# Minibinder mutations against a bacterial reactive intermediate/imine deaminase

The binder covers a mostly helical surface of a bacterial reactive intermediate/imine deaminase, where exposed leucine, isoleucine and valine side chains lie among acidic and other polar residues. It is a minibinder of 93 residues that meets this surface with its first two helices.

Target sequence: MSKKIISTDKAPQAVGPYSQAVVLEKLNLIFVSGQIALTPGSKELIRGGIVEETKQVLENLKNILEEAGSALEKVVKTTVFLRSMDDFGLMNETYNQYFKSNFPARSTVQVPALPKGARVEIEAIAYRE

Starting binder sequence: DELEETLKRLEASLAATQGSRVRARLRRIGEAEVLVEMRAPDEKARRLIENMIAFLRLVLNPKGEVEVKVRTRRRGGRTYVVIHARPLDASDQ

Structure prediction before any mutation:
Amino acid sequence: MSKKIISTDKAPQAVGPYSQAVVLEKLNLIFVSGQIALTPGSKELIRGGIVEETKQVLENLKNILEEAGSALEKVVKTTVFLRSMDDFGLMNETYNQYFKSNFPARSTVQVPALPKGARVEIEAIAYRE
Amino acid sequence: DELEETLKRLEASLAATQGSRVRARLRRIGEAEVLVEMRAPDEKARRLIENMIAFLRLVLNPKGEVEVKVRTRRRGGRTYVVIHARPLDASDQ
């Protein structure tokens, strides 16, 4: 079983001992690292609240998946980490602008802290053809 | 109507998450115009108002401008924040 490392300039660079995504080539399964709301080429969170952060996170996931030969429509599992469950409704409706049908399996949990003080982080598992 | 269904889901989620301290009513009042009425005068409510505005901009006109008007109203001894949002086309800029 071999693994392929995915890297693209269209998403925030991995600045530590992790990859943007890893593909298990024999299974065509893709594991995408949890994304926070950084823009490509920036080490700072975007300005804004939960809506802007969720949008940027999902754009980052989309760009990484496309580099891996996949798409948001092929995501089978997401895990959503929130700083506050008070943000659930707006996170959920923003998420629904990106996942329209045939929704991934999902867990949503509240955590005490996220990197750089982020409000949301999302990781994903997807397949490719 | 996808916008109306989205507003109903968001209203229900806010009611479940915020409890009785924050009441929100989201209504479509035109083809793409939305009125939001929220009862929440503290800092948590201010953040919610800002987030609601961001959401309305995203769904009403993701690539263009959205006119947003915010005002305070009093009703039944309670204070509400009213948000009126409508998309602007390119000729309005």

Every statement about binding here comes from a prediction, and the structures too are computed rather than measured. Each mutant is made from and compared with the working design, meaning the best design up to that point.

1. The binder takes L to F at position 10 in helix 1 and N to A at position 51 in helix 2. L10 rests against target L90 and E93, and N51 against target I50 and L90. If this pair is tested, it should come out far behind the working design. The mutant cannot be placed reliably on the target and is dropped. Both original residues meet target L90, so disturbed packing there is plausible, but neither mutation can be singled out.

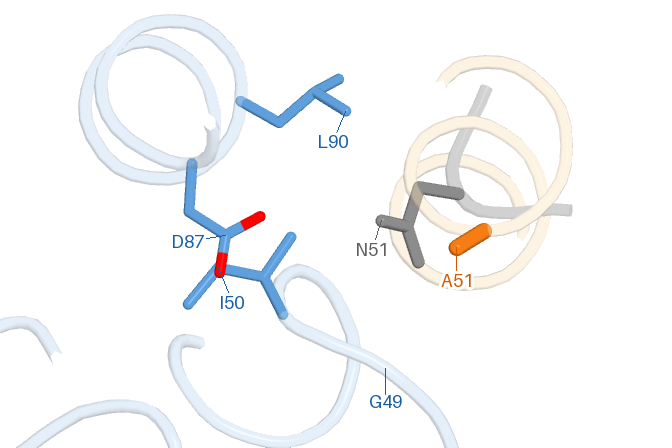
N to A at binder position 51, overlaid on the earlier pose near target G49, I50, D87 and L90, with the old side chain gray, the new one orange and target residues blue. The close-ups each come from a single predicted structure, whose polar contacts are dashed; the text counts only contacts that most of the models share.

2. This mutant combines L to N at position 10 with L to Q at position 48 in helix 2. L10 lies against target L90 and E93, while L48 only grazes L90. Predicted binding after these mutations: greatly reduced. No dependable bound structure emerges, and both leucines stay. Polar amides probably make a poorer cover for target L90, though the share of each is unknown.

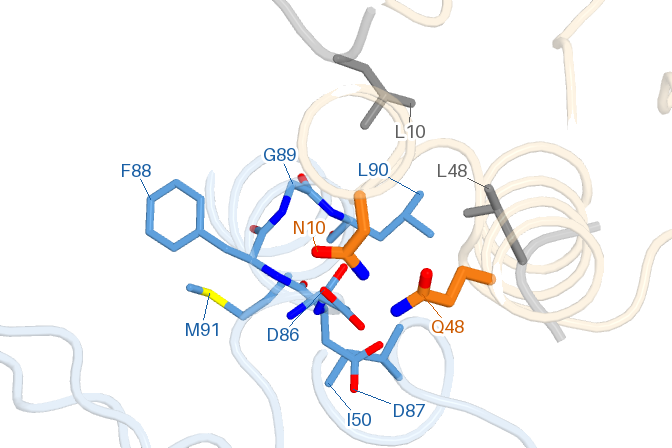
L to N at position 10 and L to Q at position 48, overlaid on the earlier pose near target I50, D86, D87 and L90.

3. The mutation is Q to F at position 18 in helix 1, where the glutamine hydrogen bonds to the backbone of target D86. In this mutant, the modelled interaction with the target is strengthened. F18 now lies against D86, and its broad ring may offer more than a hydrogen bond for which water competes. F18 enters the working design.

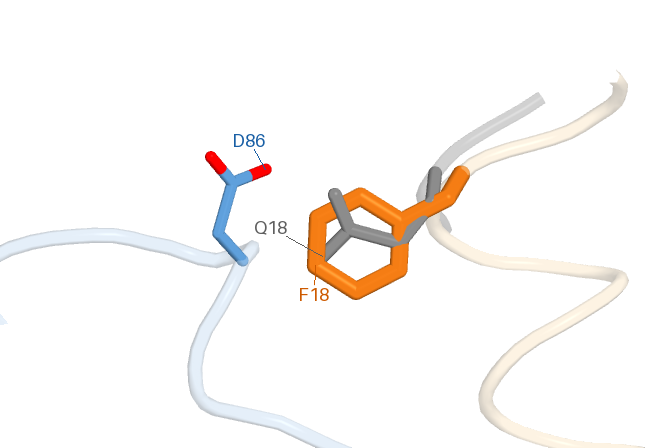
Q to F at position 18, beside target D86.

4. The mutation is V to T at position 82 in strand 4, where the valine has no lasting contact with the target. Under this change, the predicted affinity moves upward. T82 has no lasting contact either, but binder R47 gains salt bridges to target D86 and D87. The effect is presumably indirect, and the contacts do not show how it arises. T82 is carried forward.

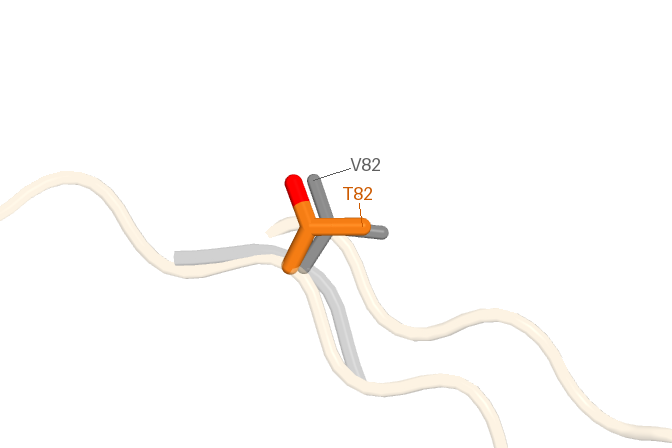
V to T at position 82, with no target residue near enough to draw.

5. The binder takes F to H at position 55 in helix 2, whose ring sits against target V51, L90 and E93. What this does, basically, is cut predicted binding sharply. The model finds no convincing placement, and F55 stays. Histidine is smaller and more polar, so it probably matches this largely nonpolar spot less well.

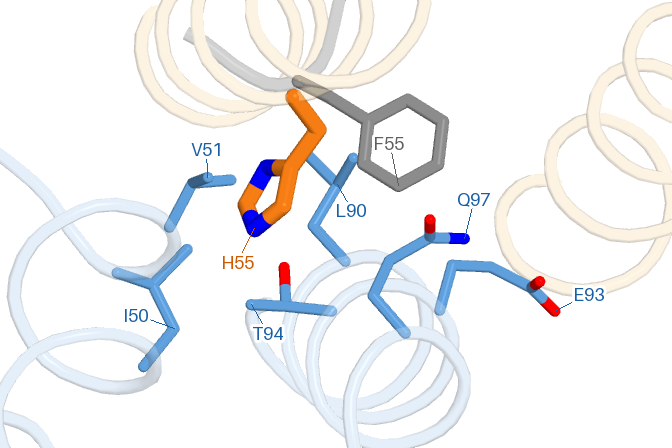
F to H at position 55, overlaid on the earlier pose among target V51, L90, E93 and T94.

6. The mutation is L to Q at position 10, the helix 1 leucine touching target L90 and E93. It renders the binder much less potent at binding the target in the prediction. The bound arrangement is uncertain, and L10 is kept. Since nothing else changes, the result suggests that target L90 needs a nonpolar partner here.

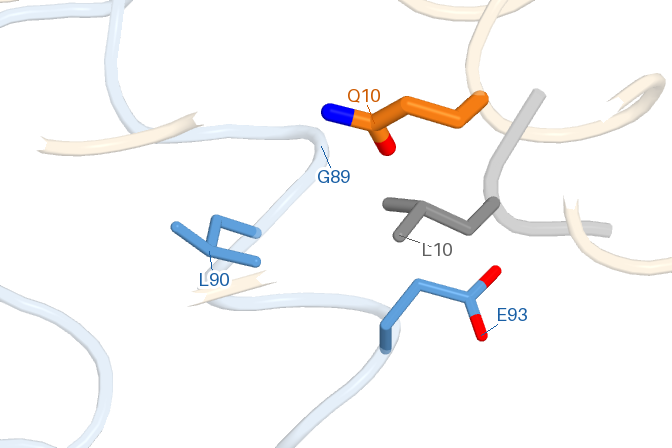
L to Q at position 10, with target G89, L90 and E93.

7. This mutant has A to K at position 54 in helix 2, where the alanine methyl group meets target V51. If tested, it should fall well behind the working design. No trustworthy complex is obtained, and A54 remains. A long, charged side chain likely fits poorly so close to a valine.

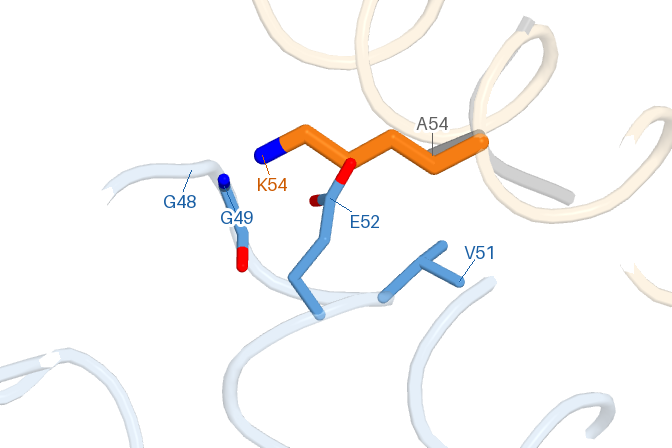
A to K at position 54, overlaid on the earlier pose near target G48, G49, V51 and E52.

8. The binder takes R to K at position 9 in helix 1 and F to W at position 55. R9 forms a salt bridge with target E93, and F55 contacts target V51, L90 and E93. Computed binding after the pair: much reduced. K9 only brushes target E93 and N96, W55 keeps L90 and E93 but loses V51, and binder S13 no longer rests on target G89. The larger ring may shift the helices, but this mutant cannot separate the two changes. It is set aside.

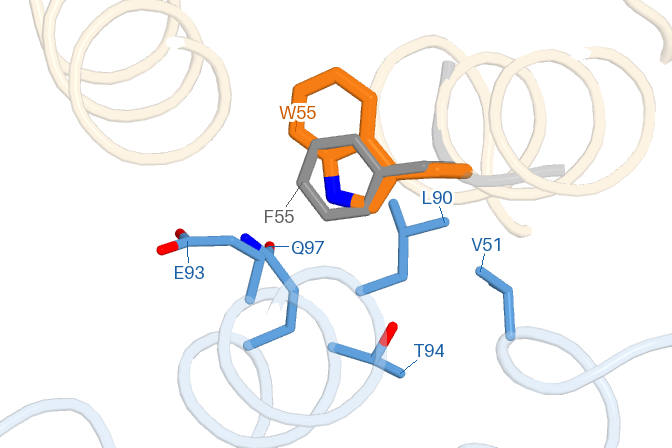
F to W at position 55, with target V51, L90, E93, T94 and Q97.

9. This mutant pairs F to N at position 18 with F to R at position 55. F18 lies on target D86, and F55 on target V51, L90 and E93. Here the predicted interaction is severely weakened. The binder has no well-defined position on the target, and both phenylalanines stay. Trading nonpolar rings for polar or charged groups probably costs packing, at either site or both.

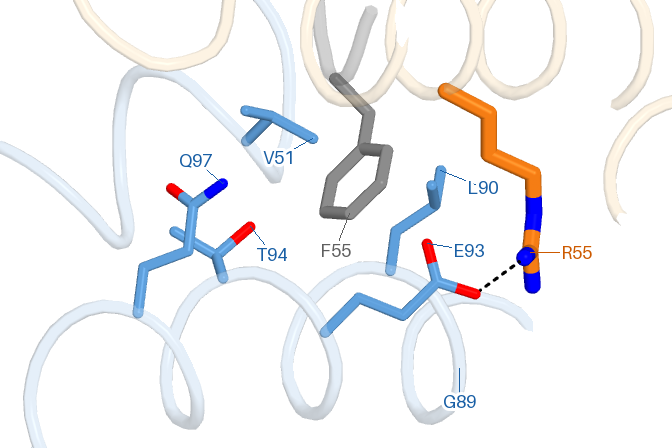
F to R at position 55, with target V51, L90, E93 and their neighbours.

10. The mutations are S to Y at position 13 in helix 1 and K to R at position 44 in helix 2. S13 sits against target G89 and hydrogen bonds to E93, while K44 forms a salt bridge with target D86. Under these changes, the expected affinity moves steeply downward. Y13 contacts target F88, G89 and N92 and hydrogen bonds to N92. R44 keeps the D86 bridge, but binder R47 loses its bridge to target D87. The bulky tyrosine may prop the helix away despite its new contacts, although it is not tested alone. Neither mutation is kept.

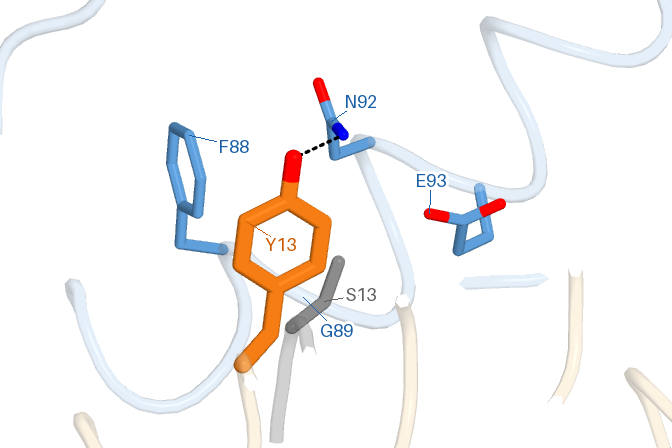
S to Y at position 13, with target F88, G89, N92 and E93.

11. The binder takes F to W at position 55 and T to A at position 72 in strand 3. F55 touches target V51, L90 and E93, whereas T72 has no persistent target contact. What the pair does is lower modelled binding by a large margin. W55 reaches the same residues and A72 remains off the interface, so the contacts do not explain the loss. Tryptophan is shared with mutant 8, which casts suspicion on its bulk. The working design is unchanged.

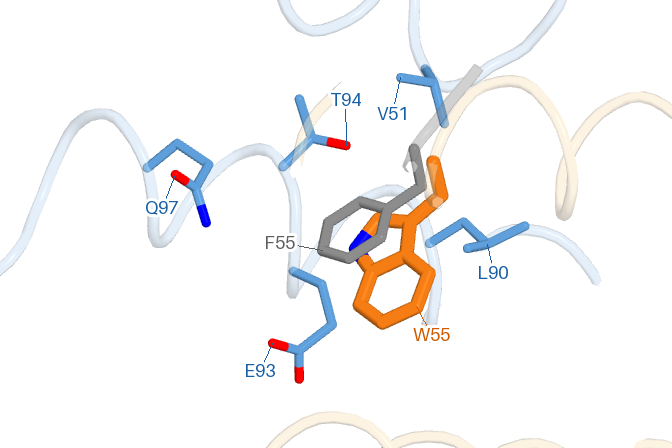
F to W at position 55, surrounded by target V51, L90, E93, T94 and Q97.

12. The mutation is L to Q at position 58 in helix 2, where the leucine nestles among target V51, K55, T94 and Q97. It is predicted to render the binder less potent at binding the target. Q58 only skims those residues and Y98. Binder R47 also loses its bridge to target D86 and comes near the likewise positive target R119. The amide seems to fill this spot less snugly than leucine, which stays.

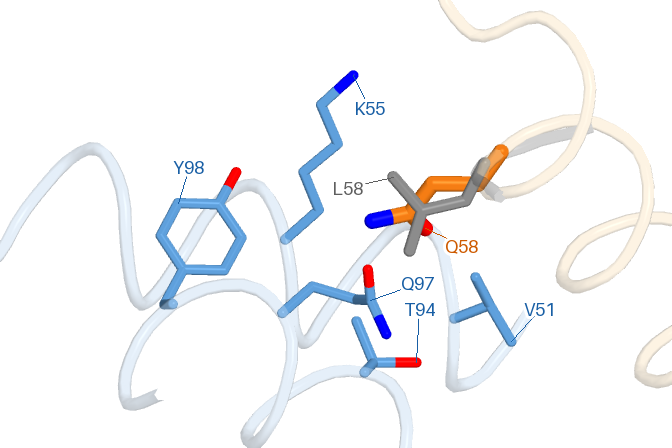
L to Q at position 58, with target V51, K55, T94, Q97 and Y98.

13. This mutant combines R to K at position 9 with R to Y at position 78 in strand 4. R9 bridges to target E93, and R78 has no stable target contact. If the pair is tested, it should come out ahead of the working design. K9 lightly touches target E93 and N96, Y78 stays off the interface, and binder S13 gains packing against E93. Meanwhile binder R47 loses its bridge to target D86 and nears target R119, binder N51 loses a hydrogen bond to the target I50 backbone, and binder L58 loses its packing against target T94. These mixed changes do not readily explain the gain. Both mutations are carried forward.

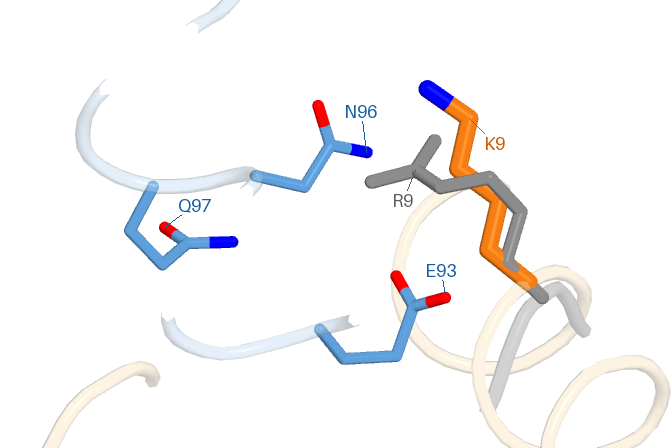
R to K at position 9, with target E93, N96 and Q97.

14. The sole mutation is F to W at position 55, where the phenylalanine now rests on target L90 and E93. In this mutant, the computed interaction is greatly weakened. No reliable binding arrangement is found, and F55 is retained. Tryptophan alone is thus enough for a large loss. Together with the histidine result, this suggests that the site needs both the size and the nonpolar character of phenylalanine.

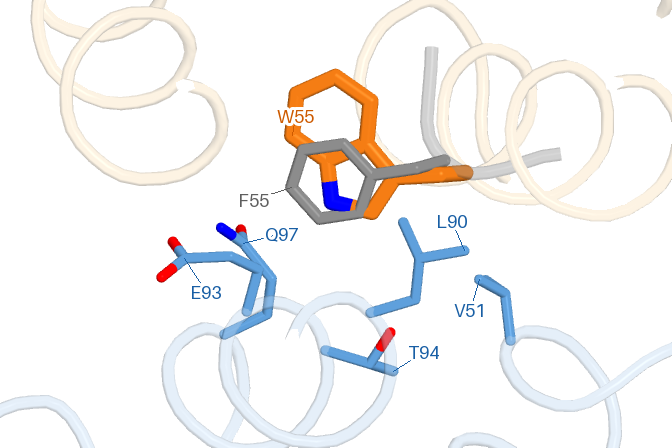
F to W at position 55, shown against target V51, L90, E93, T94 and Q97.

15. The mutation is K to N at position 63, a loop residue without sustained target contact. Under it, the predicted affinity hardly moves. N63 also makes no lasting contact, which probably explains why either polar side chain serves. The working design keeps K63.

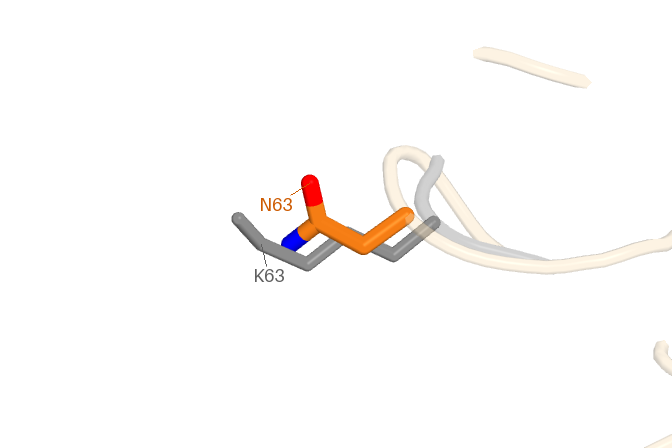
K to N at position 63, with no target residue within drawing range.

16. The binder takes R to Q at position 28 in strand 1, where the arginine has no regular partner on the target. What this does, basically, is leave predicted binding about as it was. Q28 finds no partner either, so the charge here seems to matter little to the interface. R28 stays.

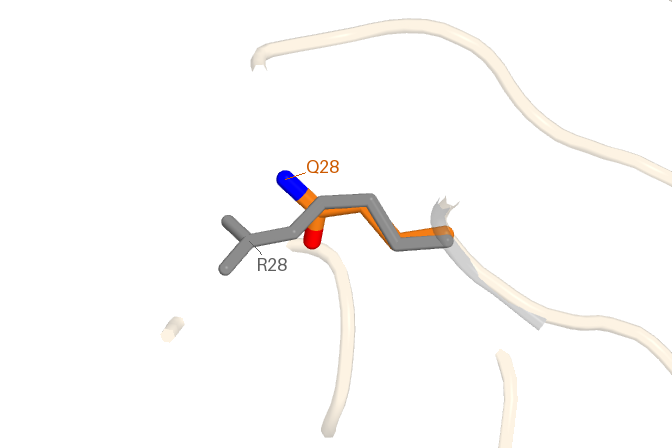
R to Q at position 28, too far from the target for any of its residues to appear.

17. The mutation is K to R at position 9, where the lysine just reaches target E93 and N96. It renders the binder less potent at binding in the model. R9 restores the salt bridge to E93, so the contacts alone do not account for the decline. One possibility is that the bridge draws E93 away from other binder partners. K9 stays, and this comparison supports a role for it in the gain of mutant 13.

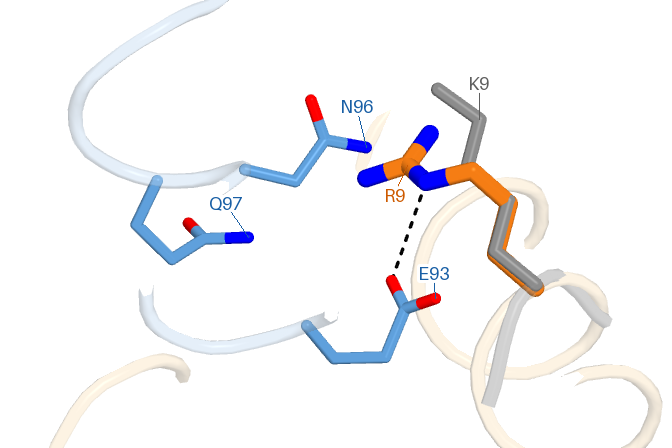
K to R at position 9, with target E93, N96 and Q97.

18. This mutant has L to Y at position 14 in helix 1, where the leucine makes glancing contact with target L90. If tested, it should come out far behind the working design. The model gives no settled complex, and L14 is kept. The larger, more polar tyrosine may crowd the area around L90 or disturb the binder's own helix packing.

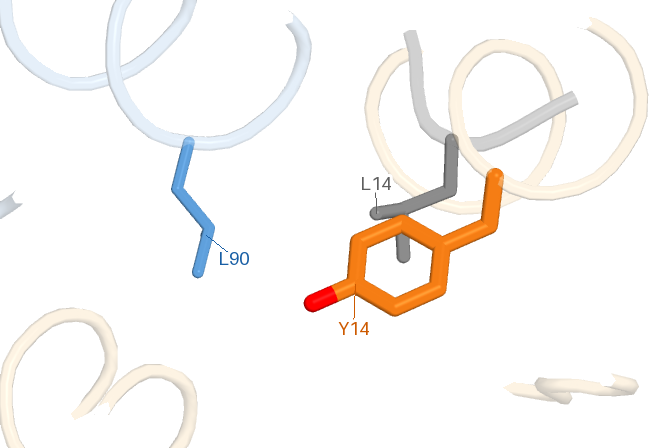
L to Y at position 14, beside target L90.

The best design overall is mutant 13, which is predicted to bind far better than the start and has a confidently modelled interface. It carries R to K at position 9, Q to F at position 18, R to Y at position 78 and V to T at position 82.

Final binder sequence: DELEETLKKLEASLAATFGSRVRARLRRIGEAEVLVEMRAPDEKARRLIENMIAFLRLVLNPKGEVEVKVRTRRRGGYTYVTIHARPLDASDQ

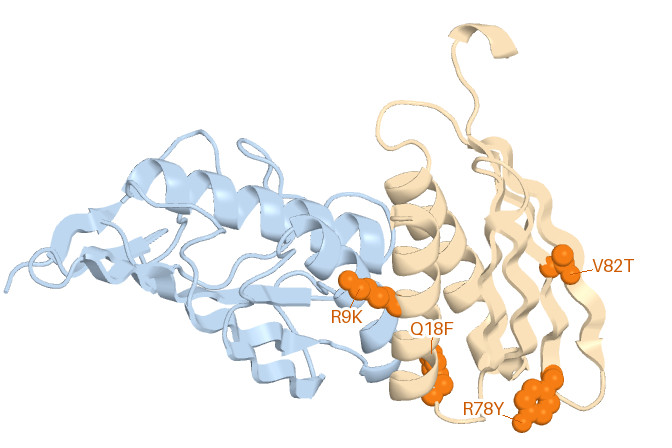
The whole final complex, with the target pale blue, the binder pale orange and side chains that differ from the start as orange spheres.

The predictions favor a closely fitted nonpolar face over target L90, V51 and their neighbours. On the binder, this means leucine at 10 and 58, phenylalanine at 55 and a small alanine at 54, with leucine retained at 14. Near target D86, they prefer phenylalanine to glutamine at binder position 18. They also prefer lysine to arginine at 9, despite the lost salt bridge, and threonine to valine at 82, away from the interface. The contribution of Y78 is not isolated.

Around this core, binder S13 hydrogen bonds to target N92 and E93, and binder T17 to the backbone of target G89. Binder K44 and R47 pair with target D86 and D87, while binder N51 and V59 rest on target I50 and Q97. None of these binder residues is mutated alone, so their individual worth is uncertain.

The predictions argue against polar replacements at binder positions 10, 55 and 58, and against larger side chains such as tyrosine at 14, lysine at 54, tryptophan at 55 and possibly tyrosine at 13. On this surface they appear to reward a good fit more than an added contact.